# Tuning a nanobody against a GntR-type protein

The target is a protein from Bacillota that contains a GntR-type helix-turn-helix domain. The site the nanobody covers combines helical surfaces, neighboring loops and the end of the target chain.

Target sequence: MVMKLDFASATPIYQQIRDQIVQAVADGAFTDGDRLPTIRALASEAGINTMTVNKAYQLLKQEGYIITDRRNGAIVQCASGKKKAVERKVGKELELLAAEAKIAGISQEEFLQMCRKAYGGHQA

Starting nanobody: QLQLVESGGGLVQAGGSMRLSCAASRNPVGLIMGWHRQAPGKQRELVAKIFVGVESYADSVKGRFTISRDNTKNTVYLQMNSLKVEDTAVYYCAAYYLFASRFYWGQGTQVTVSS

In silico complex, binder last:
């Protein structure tokens, strides 16, 4: 029971797959140049249809986390050169998260500690 | 909690072969499993990993080492051929849980390659 998708969640399954792969790259479990499983192999492993895995891989490609080619399939790309675009996207999302934290009574220091923990990742 | 237990280490002459095993306490479906090693005075480095049949190797071991996985036994193997003195290290089994976003480590097994 290692890979667990939440079929009851409001989050689409393809988004859950995308999020898990992004986190694995951030944690160093996947590194630049690593090959991902084929769409068919991952779909079989996860017990879902291939269209759902395909959507996740397309999203990863659009966001610059993988590249694809006919010969090698999906290859992890820890692409740089998108720093400003990522800063703008993360900044907008962070504003809403901070607002929600304030409404809930989470102090600035508590919120900053949450950020440090999240950014520190899950390295051993 | 996932527990990893390595076995198969020991002393071997250069040019020889050795196979390491790592038994996992839970089903590793969707689990990235692999081997890292740490030589004296050096940082721990990836040796090989496997995920859903996709294998990845450090450049220093390509063509000499083979990783494989037996899901029926929850076990990952590292076949090490053409061993060199520089392969001497403590070898750690590692697993990454995608849903937990967390690494798990074995206790390590010593591999010593003598000339």
């Amino acid at each position: 029971m290692v890979m667990k998708l939440d079929f009851a969640s409001a989050t689409p399954i393809y988004q859950q797959i995308r999020d898990q792969i992004v986190q694995a790259v951030a944690d160093g479990a996947f590194t630049d140049g690593d090959r991902l499983p084929t769409i068919r192999a991952l779909a079989s492993e996860a017990g879902i249809n291939t269209m759902t895995v395909n959507k996740a891989y397309q999203l990863l490609k659009q966001e610059g986390y993988i590249i694809t080619d006919r010969r090698n399939g999906a290859i992890v790309q820890c692409a740089s050169g998108k720093k400003k675009a990522v800063e703008r996207k993360v900044g907008k999302e962070l504003e809403l998260l901070a607002a929600e934290a304030k409404i809930a009574g989470i102090s600035q220091e508590e919120f900053l500690q949450m950020c440090r923990k999240a950014y520190g990742g899950h390295q051993a | 909690q996932l527990q990893l237990v390595e076995s198969g280490g020991g002393l071997v002459q250069a040019g020889g072969s050795m196979r390491l095993s790592c038994a996992a306490s839970r089903n590793p479906v969707g689990l990235i499993m692999g081997w890292h090693r740490q030589a004296p005075g050096k940082q721990r480095e990836l040796v090989a990993k496997i995920f859903v049949g996709v294998e990845s190797y450090a450049d220093s071991v390509k063509g000499r080492f083979t990783i494989s996985r037996d899901n029926t036994k929850n076990t990952v193997y590292l076949q090490m051929n053409s061993l060199k003195v520089e392969d001497t290290a403590v070898y750690y089994c590692a697993a990454y849980y995608l849903f937990a976003s967390r690494f798990y480590w074995g206790q390590g097994t010593q591999v010593t390659v003598s000339s």

Residues are numbered sequentially along each chain, without an antibody scheme. The target offers nonpolar side chains at A24, A29, F30, P37 and L42, alongside acidic D27, D34 and E45. The nanobody meets them mainly through its binding loops, CDR1, CDR2 and CDR3.

All structures and binding effects here are computed predictions, and none has been measured. Each mutant is compared with the reference, the best design so far, which is initially the starting nanobody.

## F to W at position 103

Changing F to W at position 103, in CDR3, improves predicted binding. Phenylalanine rests against target D27, A29, Q123 and A124. Tryptophan covers much the same surface with a larger ring system, and the residue now hydrogen-bonds to the backbone of target D27 and H122, a likely source of the gain. This mutant becomes the reference.

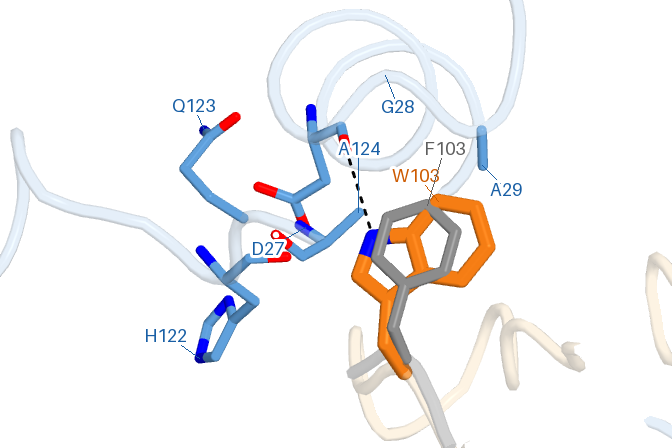
F to W at position 103, with the old side chain in gray, the new one in orange, and target residues including D27, A29 and H122 in blue. Here and below, any dashes link polar atoms that lie close in one sampled model; only those that persist from model to model count as bonds in the text.

## I to V at position 32

In CDR1, I to V at position 32 is predicted to be neutral. The shorter side chain still reaches target F30, and binder V29 picks up a contact with target M3. The change is not kept.

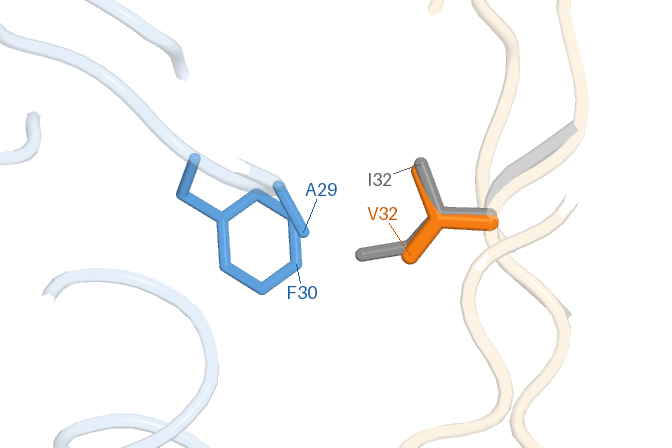
I to V at position 32, beside target A29 and F30.

## S to R at position 56

Predicted binding is unchanged by S to R at position 56, in CDR2. Serine's hydrogen bond to target D34 becomes a salt bridge, whose benefit may be offset by the cost of ordering a long, flexible arginine. Serine stays.

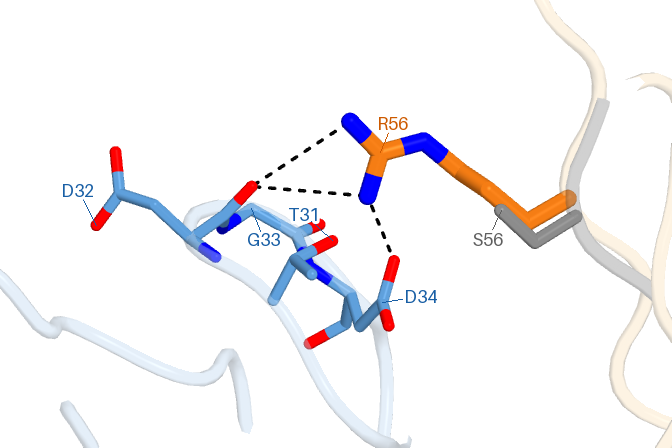
S to R at position 56, near target T31 and D34.

## F to N at position 99

F to N at position 99, in CDR3, is predicted to be tolerated. The ring lies against target K4, L5 and Q20, while asparagine reaches only K4, which suggests that the extra packing is worth little. The reference stands.

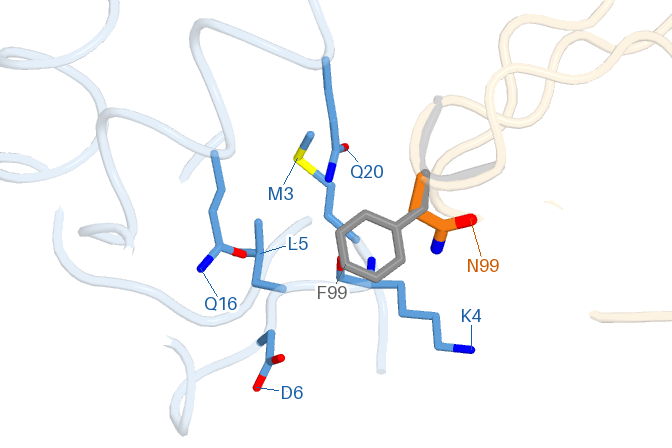
F to N at position 99, with target K4, L5 and Q20.

## V to N at position 29 and F to N at position 99

Combining V to N at position 29 with F to N at position 99 leaves predicted binding unchanged. In CDR1, residue 29 trades its contact with target E45 for a faint one with M1, and binder residues 98 and 99 let go of target Q20. These contacts seem dispensable here, but neither change is adopted.

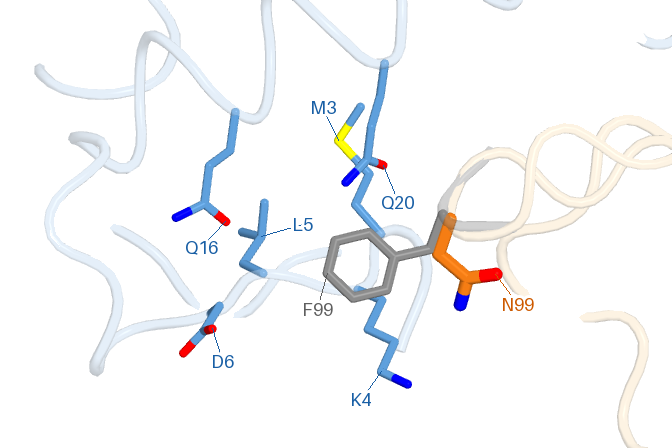
F to N at position 99 in the double mutant, near target K4 and Q20.

## V to N at position 29 and G to E at position 53

V to N at position 29 with G to E at position 53 matches the reference in silico and is set aside. In CDR2, where glycine makes no lasting contact, glutamate meets target P37 and hydrogen-bonds to the T38 backbone. Meanwhile, binder N29 only grazes target E45 and binder F99 loses target Q20, so gains and losses may cancel.

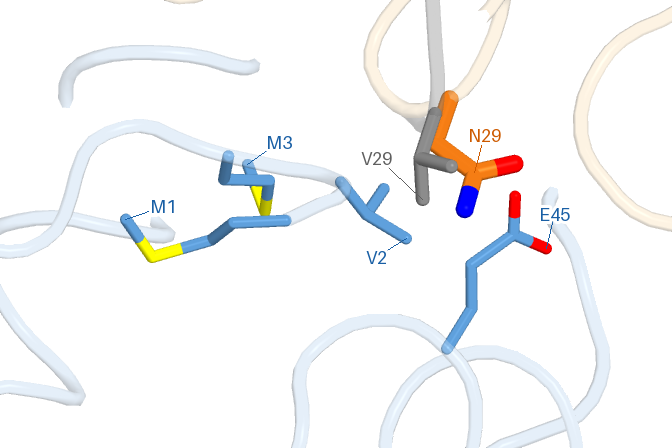
V to N at position 29, with target M1, V2 and E45.

## N to W at position 27

N to W at position 27, in CDR1, is expected to make no difference. Asparagine has no stable partner on the target, and even bulky tryptophan only brushes target M1. The reference keeps asparagine.

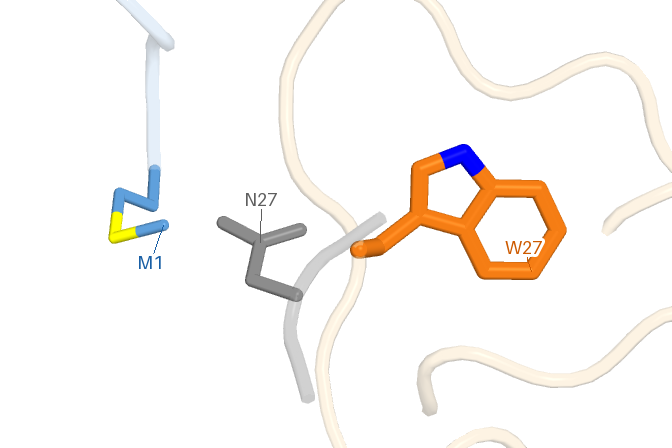
N to W at position 27, near target M1.

## V to I at position 29 and L to H at position 98

Together, V to I at position 29 and L to H at position 98 are expected to hurt. Isoleucine preserves the contact with target E45, while histidine stays against target Q20 and adds a hydrogen bond to the V2 backbone. However, binder S56 and W103 lose their hydrogen bonds to target D34 and H122, respectively. Those losses may explain the result, though neither change can be singled out, and both are dropped.

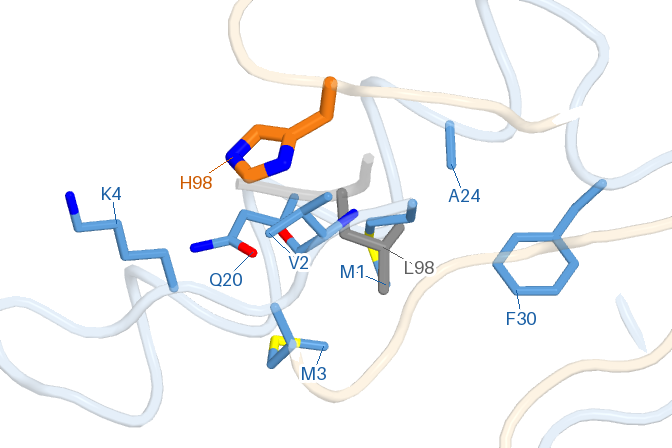
L to H at position 98, with target V2, Q20 and A24.

## R to K at position 26 and F to Y at position 51

The mutant with R to K at position 26 and F to Y at position 51 underperforms in silico and is discarded. Neither side chain at position 26 engages the target steadily, and either ring at position 51 sits against target F30 and P37. The contacts do not explain the decline.

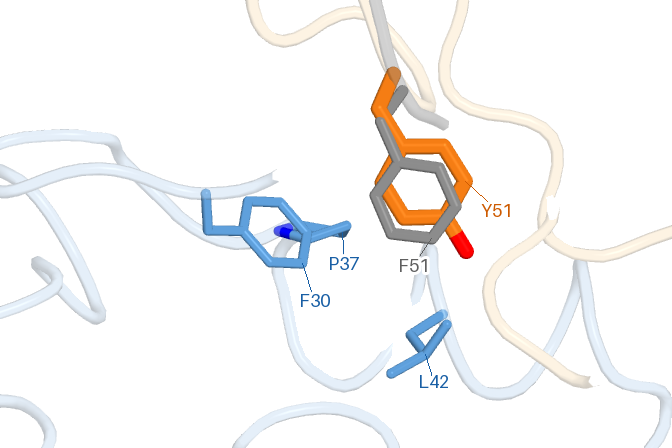
F to Y at position 51, among target F30, P37 and L42.

## G to R at position 30 and V to I at position 52

Predicted binding is reduced by G to R at position 30 with V to I at position 52. Arginine forms a salt bridge with target E45, which glycine hardly reaches, and isoleucine retains valine's contacts with target P37, A41 and E45. Both also meet target V2, while binder L98 loses target Q20. The added bulk may fit poorly, but the cause is unclear, and neither change is kept.

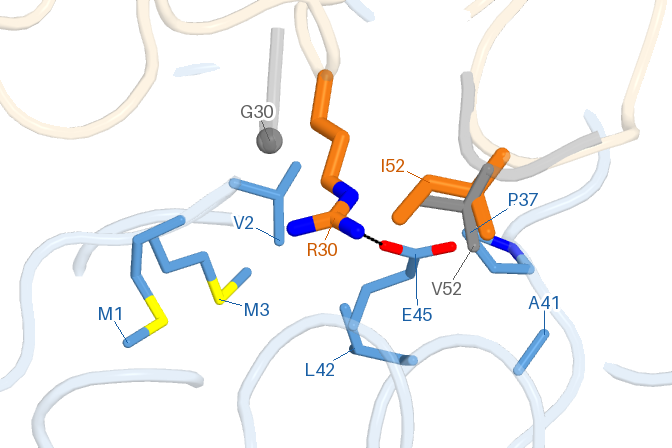
G to R at position 30 and V to I at position 52, with target V2, P37 and E45.

## I to V at position 32 and F to E at position 99

Pairing I to V at position 32 with F to E at position 99 is predicted to be neutral. Valine maintains the contact with target F30. Glutamate gives up target L5 and Q20 and touches K4 without forming a salt bridge, again suggesting that the ring is optional. The reference remains in place.

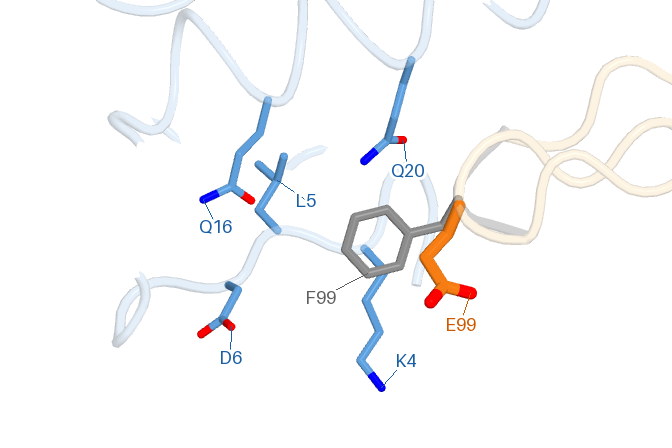
F to E at position 99, near target K4, L5 and Q20.

## N to I at position 27

With N to I at position 27, predicted binding is unchanged. Neither residue makes a persistent target contact, so the added hydrophobic surface apparently has nothing to cover. The change is left out.

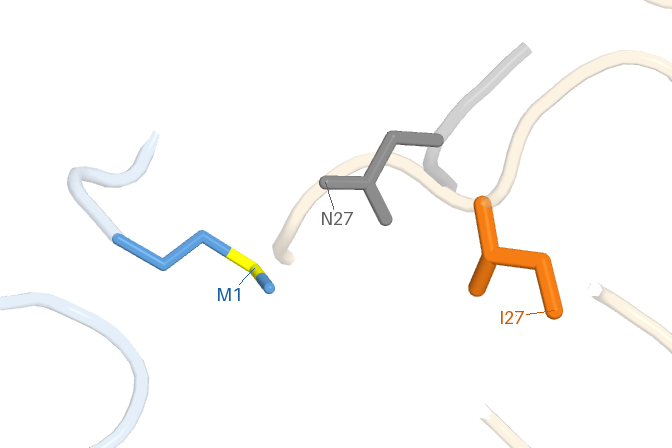
N to I at position 27, with target M1.

## G to N at position 30 and Y to K at position 96

G to N at position 30 plus Y to K at position 96 is predicted to be strongly deleterious. Residue 30 remains marginal, brushing target M3 instead of E45. In CDR3, lysine replaces tyrosine's hydrogen bond to target D27 with a salt bridge but loses A24, and the hydrogen bonds from binder S101 and W103 to the target disappear. The pair is rejected.

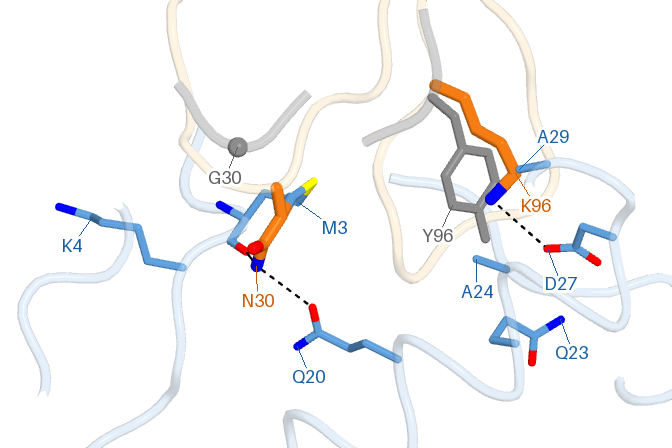
G to N at position 30 and Y to K at position 96, with target M3, A24 and D27.

## W to S at position 103

W to S at position 103 is expected to hurt. Little serine only skims target A124, forfeiting tryptophan's packing and its hydrogen bonds to target D27 and H122. Binder S101 and W105 also lose interactions with the target's tail, suggesting that a large ring helps hold that segment in place. Tryptophan stays.

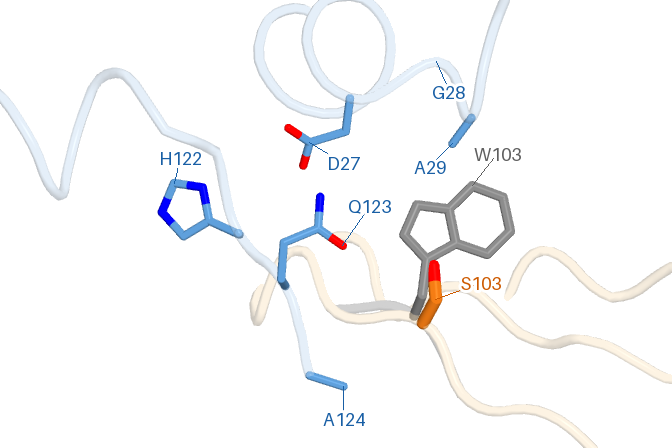
W to S at position 103, near target D27, H122 and A124.

## Y to K at position 96

On its own, Y to K at position 96 is predicted to be highly damaging. The salt bridge to target D27 forms again, while the contact with target A24 and the hydrogen bonds of binder S101 and W103 vanish. Lysine is thus sufficient for a large decline without any change at position 30. Tyrosine, which is retained, probably supports the surrounding loop in a way that charge pairing cannot.

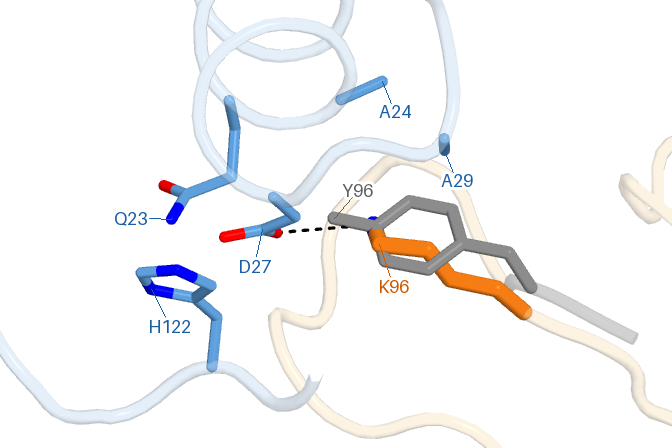
Y to K at position 96, beside target A24, D27 and A29.

## G to M at position 30 and F to N at position 99

G to M at position 30 with F to N at position 99 outperforms the reference in silico. Where glycine only grazes target E45, methionine reaches the hydrophobic target L42 and hydrogen-bonds to E45 through its own backbone. Binder N99 exchanges the ring's packing for a hydrogen bond to target Q20.

Since the asparagine alone is neutral, methionine is the likelier driver, although the two may cooperate. This mutant becomes the reference, carrying both changes along with W103.

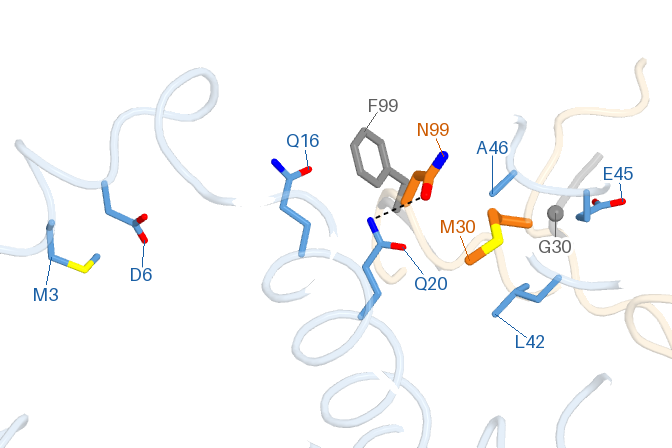
G to M at position 30 and F to N at position 99, with target Q20, L42 and E45.

## V to N at position 29

In this reference, V to N at position 29 reduces predicted binding. The contact with target E45 fades, and binder M30 loses its backbone hydrogen bond to that residue. Earlier mutants that tolerate asparagine come from a reference without this bond, so valine may matter mainly as a support for M30. Valine is kept.

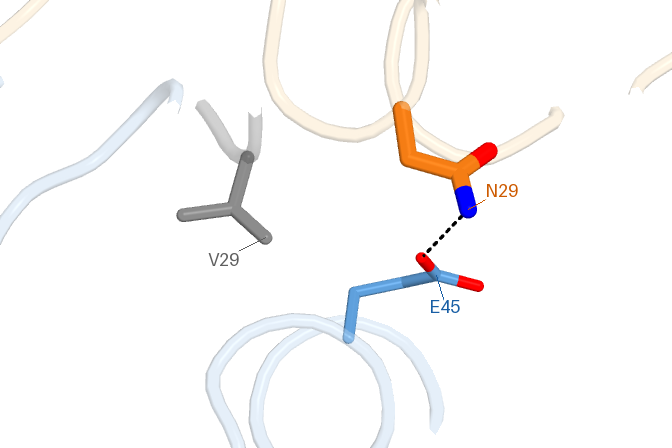
V to N at position 29 near target E45, with the old binder overlaid on the new pose.

## I to H at position 32

I to H at position 32 is expected to hurt badly. Histidine keeps isoleucine's contacts with target A29 and F30 and adds a hydrogen bond to the A29 backbone. Yet binder V29 loses target E45, and binder M30 and S56 lose their hydrogen bonds. The larger, polar ring may shift the binder in a way that valine does not, and the change is discarded.

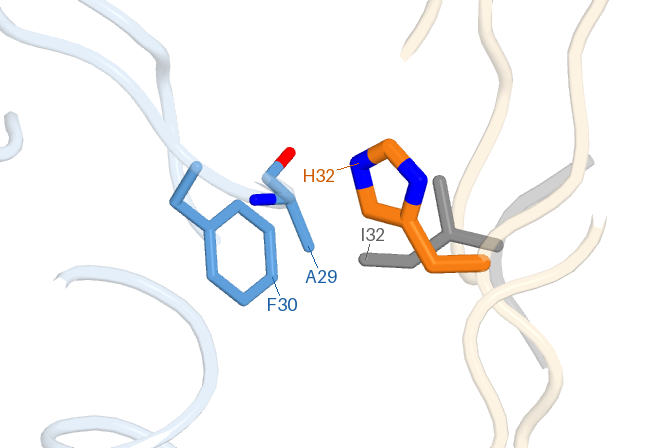
I to H at position 32, beside target A29 and F30.

## F to Y at position 51

Predicted binding is sharply reduced by F to Y at position 51 alone. Tyrosine keeps target F30 and P37 and gains a hydrogen bond to the R35 backbone, but loses L42. Binder M30 and N99 lose their hydrogen bonds, and binder V54 leaves target P37. Accommodating a hydroxyl in this nonpolar patch may be costly, which would also fit the earlier tyrosine mutant. Phenylalanine stays.

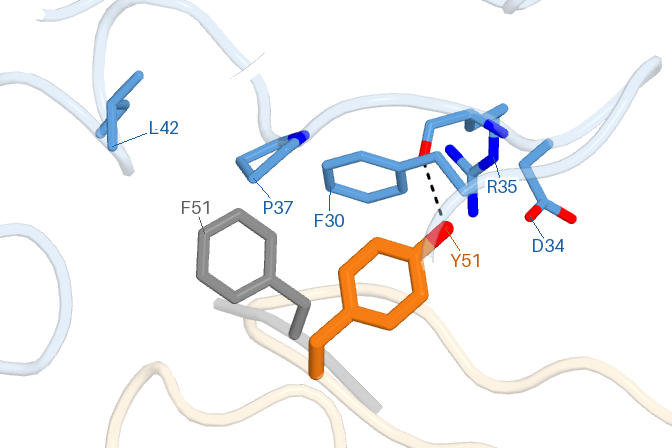
F to Y at position 51, with target F30, R35, P37 and L42.

## The final design

The best design combines G to M at position 30, F to N at position 99 and F to W at position 103. Its predicted binding is greatly improved over the start, and its interface is modelled with confidence.

Final nanobody: QLQLVESGGGLVQAGGSMRLSCAASRNPVMLIMGWHRQAPGKQRELVAKIFVGVESYADSVKGRFTISRDNTKNTVYLQMNSLKVEDTAVYYCAAYYLNASRWYWGQGTQVTVSS

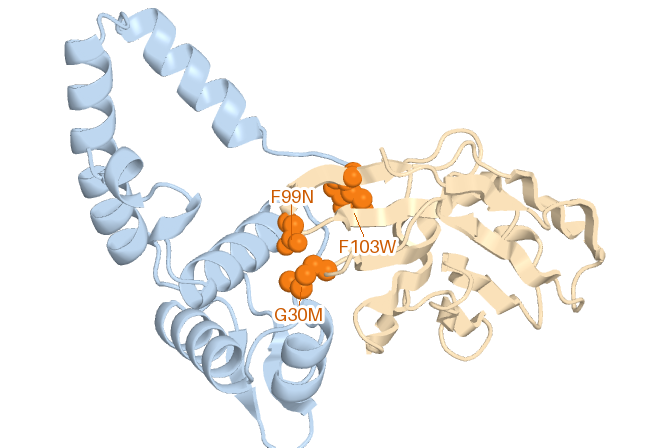
The final complex, with the target in pale blue, the binder in pale orange and the changed side chains as orange spheres.

## What this target wants from a binder

The predictions favor large aromatics that can also hydrogen-bond, binder Y96 and W103, around target D27 and A29, with W103 reaching the target's tail. Across target F30, P37 and L42, they favor nonpolar binder residues: phenylalanine at 51, isoleucine or valine at 32, and methionine at 30, apparently supported by valine at 29.

Binder positions 27 and 99 are permissive, and serine or arginine at 56 can partner target D34. Binder K49 also pairs with that aspartate, though its importance is untested.

The models argue against lysine at 96, serine at 103, histidine at 32 and tyrosine at 51. Despite the acidic site, no mutant that adds a salt bridge improves predicted binding, and a new polar contact is a poor trade when it disturbs the packing and hydrogen bonds around it.